User: The target is the bacterial protein ApaG: MHTTDSQPSARPDTPPDIEVIAVPTFLAQHSDVTQNRFVFAYSITLHNRGHEAARLLERHWIITHADGQTEVVRGPGVVGEQPLLEPGASYTYSSGAVIPTPVGTMHGDYLFVRANGERFTVPIPSFTLSIPRVLH

The starting minibinder is: MSVREAALELLRAAGLDEKEAKKYRVLFIFVIKYEDGSYRMGIVLKNRKTGEIKEGSIELKDFTEEDVEEISDLLNKIASTQ

Backbone model:
């Protein structure tokens, strides 16, 4: 009697269904170092790598300034938008963050929902906001 | 509508007039460009003393990318005058 008992298919670490790409840039023209105002643009791309549609419900951002102070912001979607990402679709938006230090970090997560009501979170990988090092 | 009028409208969408906005600082400015060339622009502000968060957004038609950048500059200047 032949048994075809292959090992149970345990899913190894699965990449997130939603890929998050953040690309930051320092905006020297819009900053004012004499008033400790440092402006960074960043482009966020959300790409649905999964096989099911998902709607962006909430954003959760954690910003840490170089002085150690932390800002936490939660809110629905991308202010005024809760896009539905079909399988294979991408959604891109631009944002500017204003911090009082020349260096900081951003990270967080997005909350999504599927058509069946299942909610899941997608981490936003940490990225650095930094002025160019050539200041000295 | 002018760049300045648009900046004030965005503040009003966040529940603030220009005088009240001086009590806040800008945390984020969001820009979404639609396929028809129009924009949605959002702002998130934090009260300097209490930490209260306010946010709002508006749609902008017939504005250029340069106009949107200028709106962002005006908002940062309005909320950073202390």
């Amino acid at each position: 009697m032949h048994t075809t008992d292959s090992q149970p298919s345990a899913r190894p670490d699965t990449p997130p269904d939603i890929e998050v790409i953040a690309v930051p840039t320092f905006l020297a023209q819009h900053s004012d170092v004499t008033q400790n105002r440092f402006v960074f643009a960043y482009s966020i791309t959300l790409h649905n790598r999964g096989h099911e549609a998902a709607r962006l419900l909430e954003r959760h951002w954690i910003i840490t300034h170089a002085d150690g102070q932390t800002e936490v912001v939660r809110g629905p979607g991308v202010v005024g938008e809760q896009p539905l990402l079909e399988p294979g679709a991408s959604y891109t938006y631009s944002s500017g963050a204003v911090i009082p230090t020349p260096v900081g970090t951003m990270h967080g997560d997005y909350l999504f929902v599927r058509a069946n009501g299942e909610r899941f979170t997608v981490p936003i990988p940490s990225f650095t906001l930094s002025i160019p090092r050539v200041l000295h | 509508m002018s760049v300045r009028e648009a900046a004030l409208e965005l503040l009003r969408a966040a529940g603030l007039d220009e005088k009240e906005a001086k009590k806040y600082r800008v945390l984020f400015i969001f820009v979404i460009k639609y396929e028809d060339g129009s924009y949605r622009m959002g702002i998130v502000l934090k009260n300097r003393k209490t930490g209260e968060i306010k946010e709002g957004s508006i749609e902008l038609k017939d504005f250029t990318e340069e106009d949107v950048e200028e709106i962002s500059d005006l908002l940062n200047k309005i909320a950073s005058t202390q």

All structures and binding outcomes here are computed predictions, with nothing measured in an experiment. What does Leu27Asp/Ile29Ala do to the binder?

Reply: It is predicted to weaken binding. Both residues sit in the binder's first strand, where Leu27 makes a backbone hydrogen bond with target Val98, and Ile29 with target Gly96. The variant has no reliable pose, but aspartate and alanine suit strands less well and may loosen that pairing. The starting sequence remains the working design.

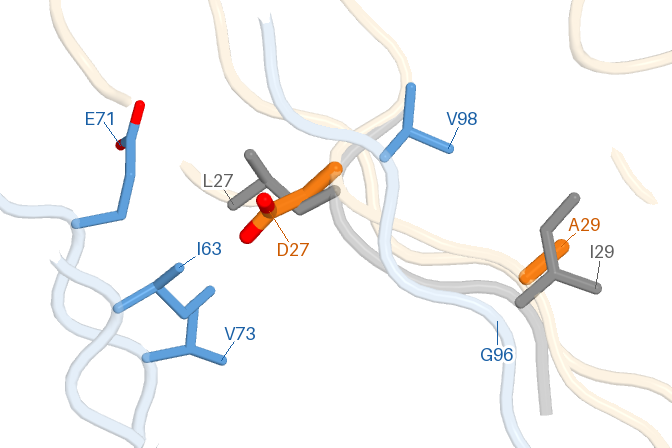
Leu27Asp/Ile29Ala is laid onto the earlier pose, with old side chains gray, new ones orange, and target residues, including Gly96 and Val98, blue. Only one of the repeated predictions is pictured each time, with dashes for its possible hydrogen bonds; the text follows the consensus of the predictions, so the two can differ.

User: What about Arg25His/Ile29Pro?

Reply: Predicted affinity falls sharply, and the variant is dropped. Binder Arg25 forms a salt bridge with target Glu71, which a shorter, mostly neutral histidine would struggle to keep. Proline lacks the backbone amide hydrogen used in strand pairing. Both explanations are inferences, since the variant cannot be placed with confidence.

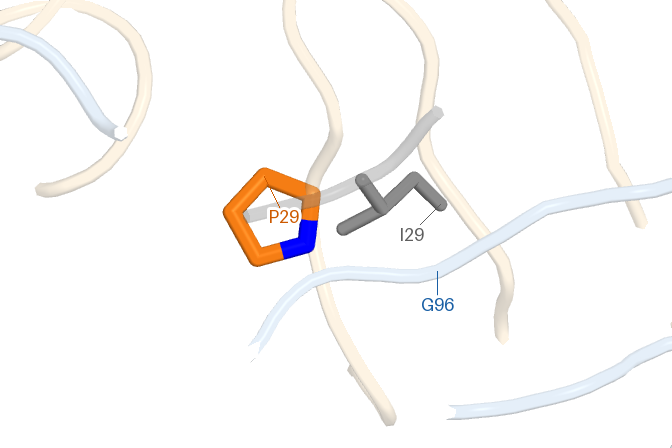
Ile29Pro is shown with target Gly96.

User: And Phe28Leu/Ser72Ile/Asn76Leu?

Reply: This variant far outperforms the start in silico and becomes the working design. Binder Leu28 keeps phenylalanine's contacts with target Tyr42, Val73 and Ala97, while giving up Trp61, Ile63 and Met106. In the binder's third helix, two polar residues that hardly engage ApaG turn hydrophobic: Ile72 rests against target His30, and Leu76 against target His30 and Arg37. The helix plausibly supplies a second anchor, though no single mutation can take the credit.

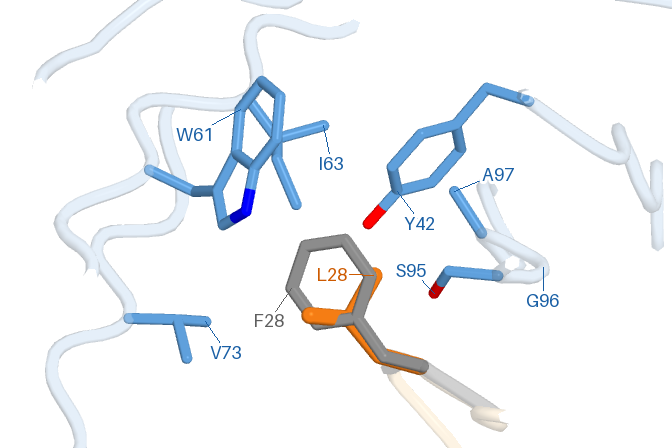
Phe28Leu is shown among target Tyr42, Trp61, Ile63, Val73 and Ala97.

User: How does Glu55Ala/Glu69Ala/Leu76Gln fare?

Reply: The calculation strongly disfavors it, so the working design stays. The mutations remove binder Glu55's salt bridge with target Arg59 and binder Glu69's hydrogen bond to target His30, and put a polar group where leucine meets target His30 and Arg37. Without a dependable pose, any of these could be responsible.

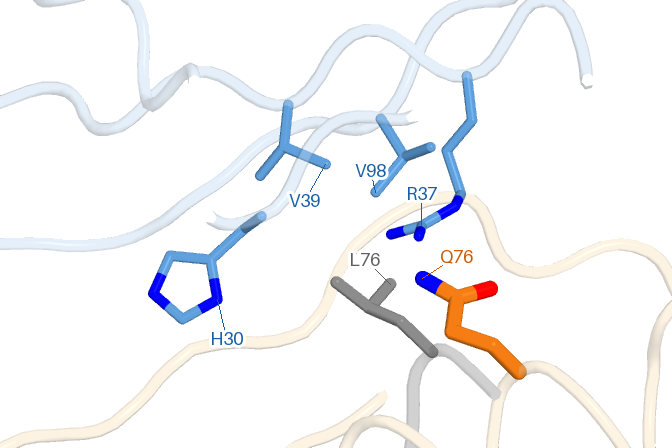
Leu76Gln appears with target His30, Arg37, Val39 and Val98.

User: What happens with Leu27Gly/Leu76Ile/Ser80Ile?

Reply: It underperforms badly in silico and is set aside. No trustworthy pose emerges. Glycine removes the side chain lying against target Glu71 and probably makes the pairing strand too flexible. Isoleucine branches closer to the backbone than leucine, which may suit the helix less well. Binder Ser80, in a loop, only grazes target Gln35 and Arg37 beforehand.

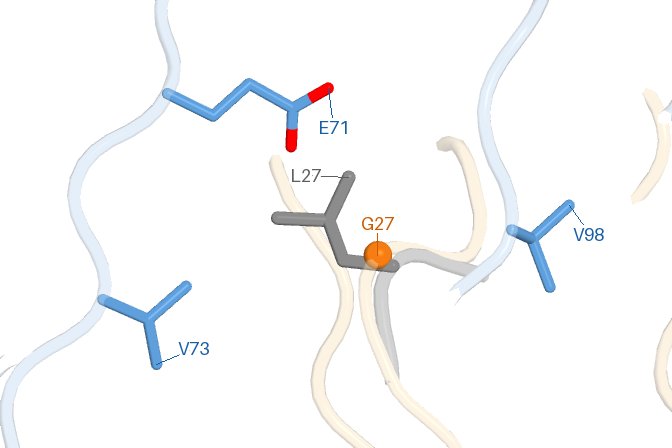
Leu27Gly is drawn with target Glu71, Val73 and Val98.

User: And Glu55Trp/Leu76Phe?

Reply: This pair is predicted to weaken binding greatly and is not kept. In the binder's third strand, Trp55 trades the salt bridge with target Arg59 for contact with target Pro76, Val79 and Gly80. Binder Phe76 lies against target Arg37, Val39 and Val98 but leaves His30, and binder Leu28 loses target Tyr42. The added aromatic surface apparently fails to repay those losses.

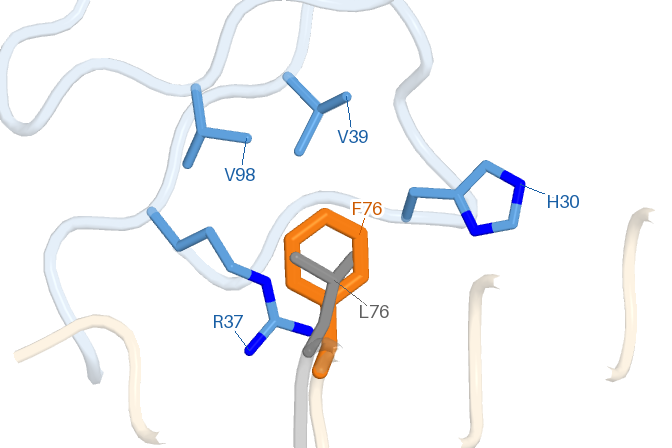
Leu76Phe is shown with target His30, Arg37, Val39 and Val98.

User: What does Phe30Ser/Ile32Met do?

Reply: Predicted affinity rises, and both first-strand mutations are carried forward. Binder Ser30 gives up the ring's contacts with target Arg59 and Tyr93, stays against Val79 and Ser95, and adds a hydrogen bond to that serine. Binder Met32 reaches target Tyr91, whereas isoleucine touches Val79. Binder Arg40 also gains a hydrogen bond to the backbone of target Val79. The new polar contacts may help, but their effects are not separated.

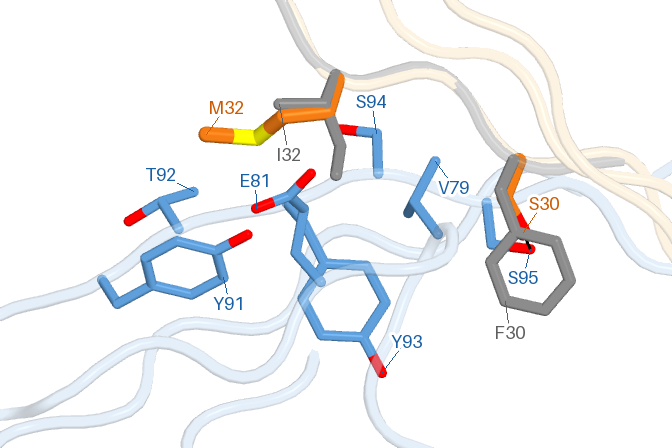
Phe30Ser/Ile32Met appears with target Val79, Tyr91, Tyr93 and Ser95.

User: What about Val68Ile/Lys77Glu?

Reply: Predicted binding is essentially unchanged, and so the working design stays. Neither third-helix position holds a lasting contact with ApaG before or after, which probably explains why even a charge reversal passes unnoticed.

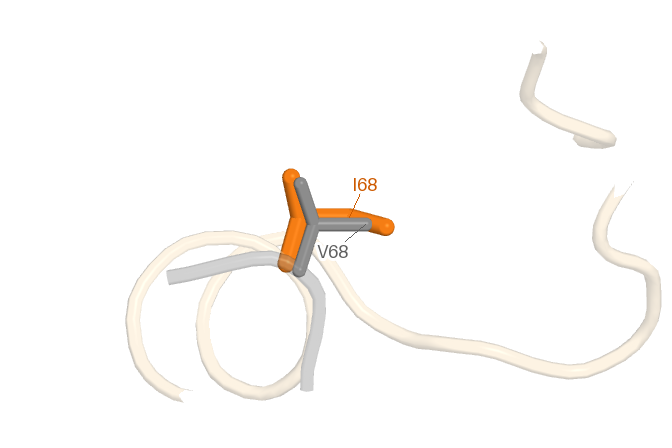
Val68Ile is shown with no target residue near enough to draw.

User: And Ser57Ile/Glu69Asp?

Reply: The calculation favors this variant, making it the working design. Binder residue 57 only brushes target Val79 and Gly80 in either form. Binder Asp69 still touches target His30 but loses glutamate's hydrogen bond. Meanwhile, binder Arg40 gains a hydrogen bond to the backbone of target Gly80 and loses its packing against target Glu81. These exchanges do not clearly explain the gain.

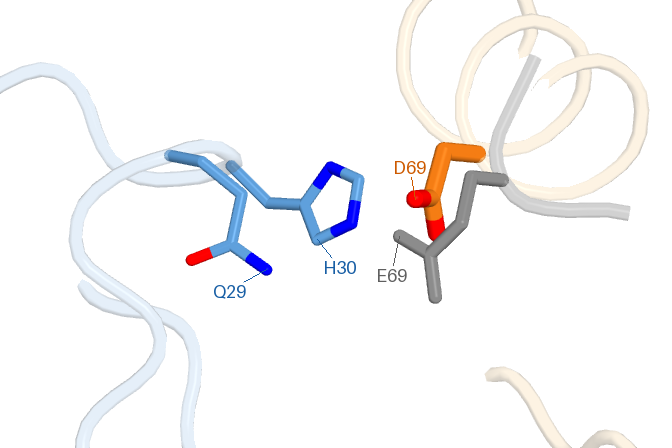
Glu69Asp is drawn with target Gln29 and His30.

User: How does Lys19Glu/Thr81Ser compare?

Reply: It performs about the same in silico and is not adopted. Binder position 19, in the second helix, and position 81, in a loop, make no persistent contact with the target in either design.

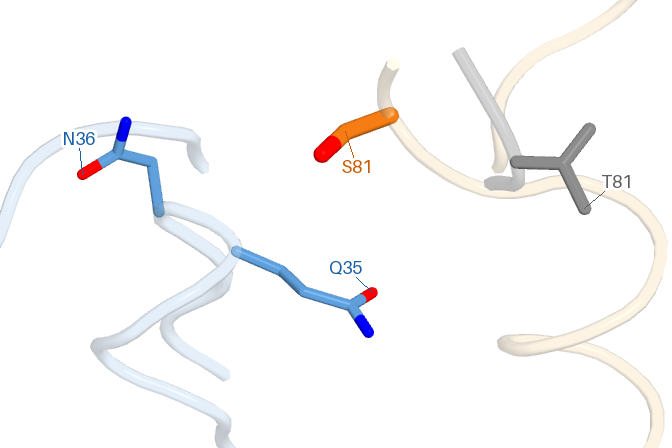
Thr81Ser is shown near target Gln35 and Asn36, with the old binder laid onto the new pose.

User: What comes of Leu27Phe/Ile72Met?

Reply: Predicted affinity falls steeply, so neither is kept. Binder Phe27 retains the contacts with target Glu71 and Val98 and adds Ile63 and Val73, while binder Met72 still meets target His30. However, binder Leu28 and Val44 both lose target Val73. The ring may be crowding out its neighbors, so extra contacts at one position need not improve the whole interface.

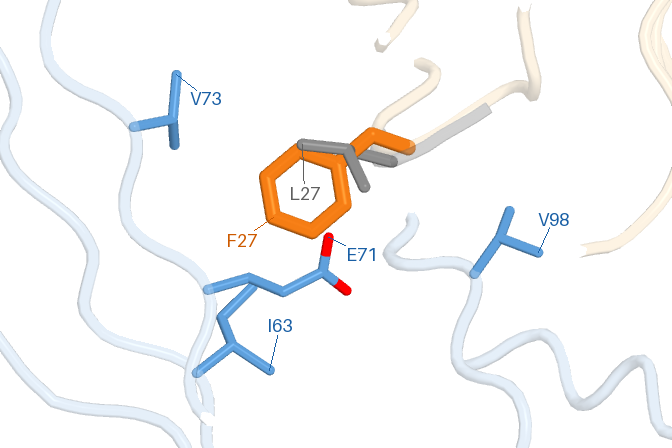
Leu27Phe appears with target Ile63, Glu71, Val73 and Val98.

User: And Tyr34Asn/Asp69Glu/Lys77Glu?

Reply: The calculation has no real preference, and the working design stands. Binder Asn34 loses tyrosine's hydrogen bond and packing with target Glu81, binder Glu69 regains its hydrogen bond to target His30, and position 77 stays out of contact. Binder Arg40 swaps its bond to target Gly80 for packing against Glu81. These changes may cancel, or each may matter little.

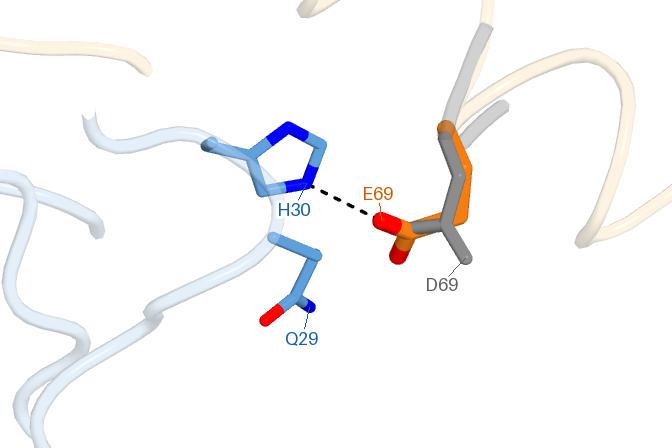
Asp69Glu is shown with target Gln29 and His30.

User: What about Ser30Tyr/Met32Asn/Lys46Arg?

Reply: Predicted affinity holds roughly level, and nothing is carried forward. Binder Tyr30 touches target Val79 and Ser95 without serine's hydrogen bond, and binder Asn32 keeps target Val79 but not Glu81, both of which methionine now contacts. In the binder's second strand, Arg46 preserves the salt bridge with target Glu71. Position 30 thus seems able to hold either a small residue or a ring.

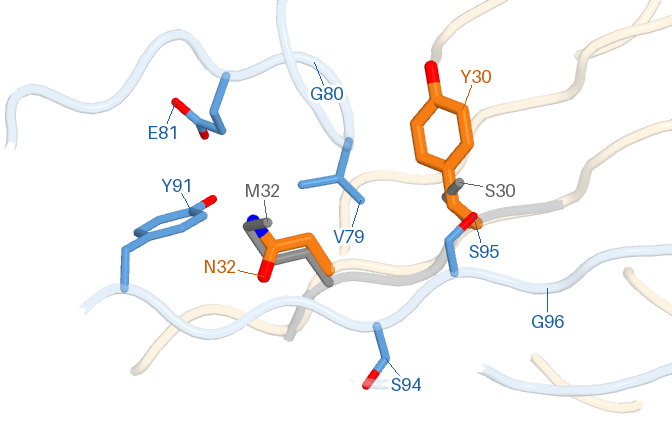
Ser30Tyr/Met32Asn is drawn with target Val79, Glu81, Tyr91 and Ser95.

User: How does Arg25Leu/Val31Ile/Lys46Tyr do?

Reply: It is heavily disfavored by the calculation and discarded. Binder Arg25 and Lys46 both form salt bridges with target Glu71. Leu25 loses touch with it, and Tyr46 offers packing and a hydrogen bond but no charge. Binder position 31 makes only glancing contact either way, so leaving the glutamate without its positive partners is the likeliest cause.

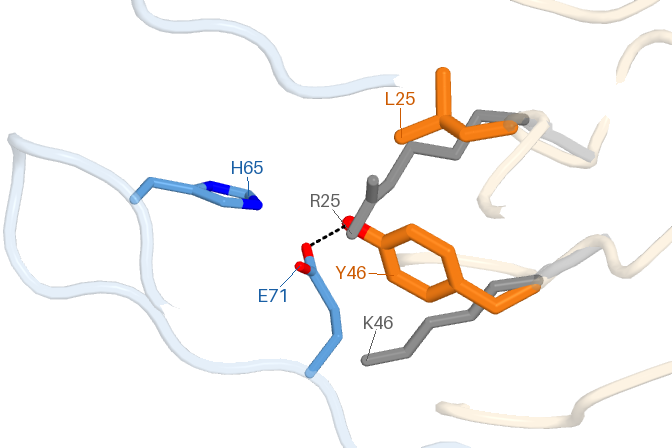
Lys46Tyr and Arg25Leu are shown with target His65 and Glu71.

User: And Ile29Val/Asp69Asn/Asp73Glu?

Reply: The result is a near tie in silico, leaving the working design in place. Binder Val29, branched and strand-friendly like isoleucine, keeps the backbone bond with target Gly96, though not the one to Ser95. Binder Asn69 stays against target His30. Binder Glu73 keeps the hydrogen bond to that histidine and adds a salt bridge with target Arg37, with no net benefit for the variant.

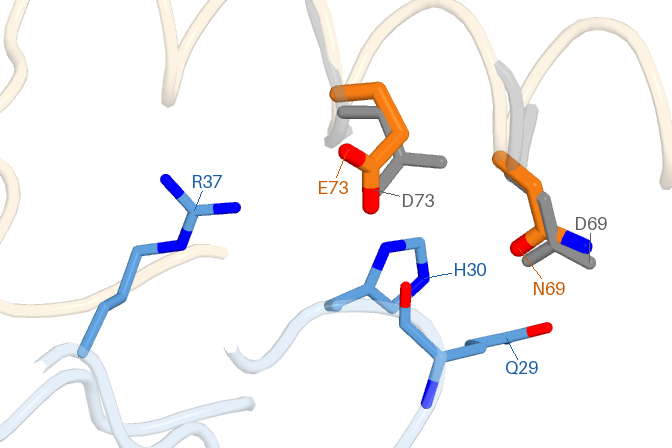
Asp73Glu and Asp69Asn appear with target Gln29, His30 and Arg37.

User: What does Leu28Met/Leu76Lys do?

Reply: It is predicted to weaken binding substantially and is rejected. Binder Met28 keeps target Val73 but shifts from Tyr42 and Ala97 toward Trp61 and Ile63. Binder Lys76 stays against target Arg37 and hydrogen-bonds to His30, but loses leucine's contact with target Val98. Poorer hydrophobic fit at either site, or the cost of partly burying a charge near an arginine, could account for it.

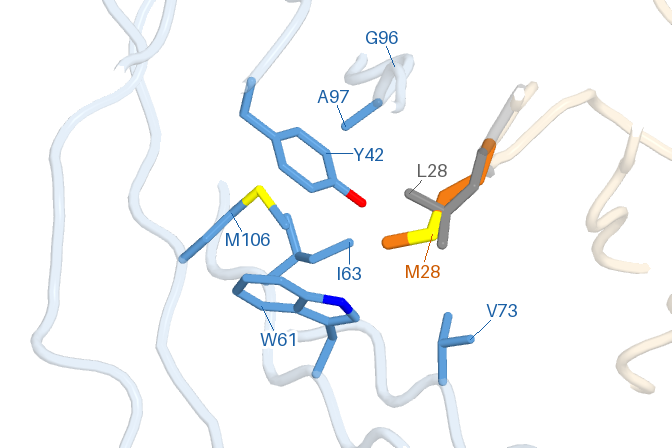
Leu28Met is shown among target Tyr42, Trp61, Ile63, Val73 and Ala97.

User: What about Ile29Asn/Val44Glu?

Reply: It underperforms by a wide margin in silico and is not retained. Binder Asn29 keeps the backbone bonds to target Ser95 and Gly96, although asparagine generally suits strands poorly. In the binder's second strand, Glu44 exchanges valine's contact with target Val73 for a salt bridge with target Arg59, and binder Thr81 picks up target Gln35 and Arg37. These additions apparently cannot replace two hydrophobic, strand-forming side chains.

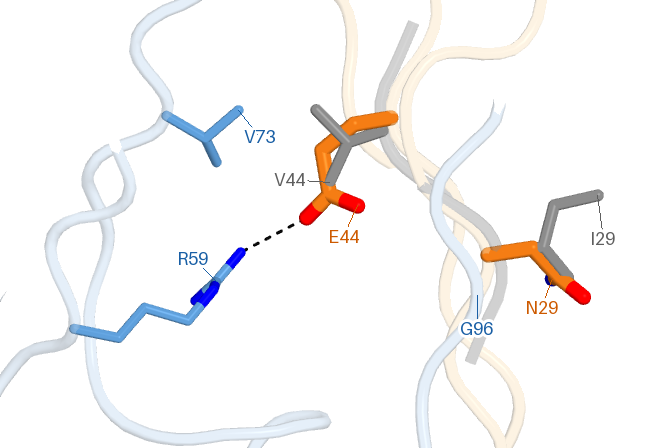
Ile29Asn/Val44Glu is drawn with target Arg59, Val73 and Gly96.

User: Which design comes out best overall?

Reply: The design carrying Phe28Leu/Phe30Ser/Ile32Met/Ser57Ile/Glu69Asp/Ser72Ile/Asn76Leu, which far outperforms the start in silico and has a confidently predicted interface.

Its sequence is: MSVREAALELLRAAGLDEKEAKKYRVLLISVMKYEDGSYRMGIVLKNRKTGEIKEGIIELKDFTEEDVDEIIDLLLKIASTQ

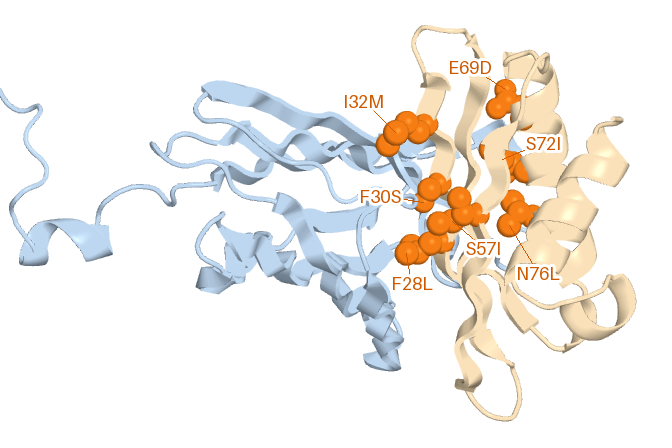
The whole final complex shows the target in pale blue and the binder in pale orange, with side chains that differ from the start as orange spheres.

User: What does ApaG want from a binder?

Reply: Since every variant combines mutations, the lessons for single positions are inferences. The predictions favor a first strand whose backbone pairs with target Gly96 and Val98, with leucine at binder position 27 and isoleucine or valine at 29. Beside it, they favor moderately sized hydrophobic residues: binder Leu28 against target Tyr42, Val73 and Ala97, and binder Val44 against that same valine.

The third helix does best with binder Ile72 on target His30 and binder Leu76 on target Arg37 and Val98. Every variant replacing that leucine fares much worse. Around these patches, the predictions favor complementary charges: positive side chains at binder positions 25 and 46 for target Glu71, and glutamate at 55 for target Arg59. Binder positions 30, 32, 34, 69 and 73 appear more tolerant, and the mutations away from the interface change little.

The calculations argue against proline, glycine or small polar residues at binder positions 27 and 29, aromatic rings at 27 and 76, and trading an established salt bridge or hydrophobic contact merely to touch more of the target.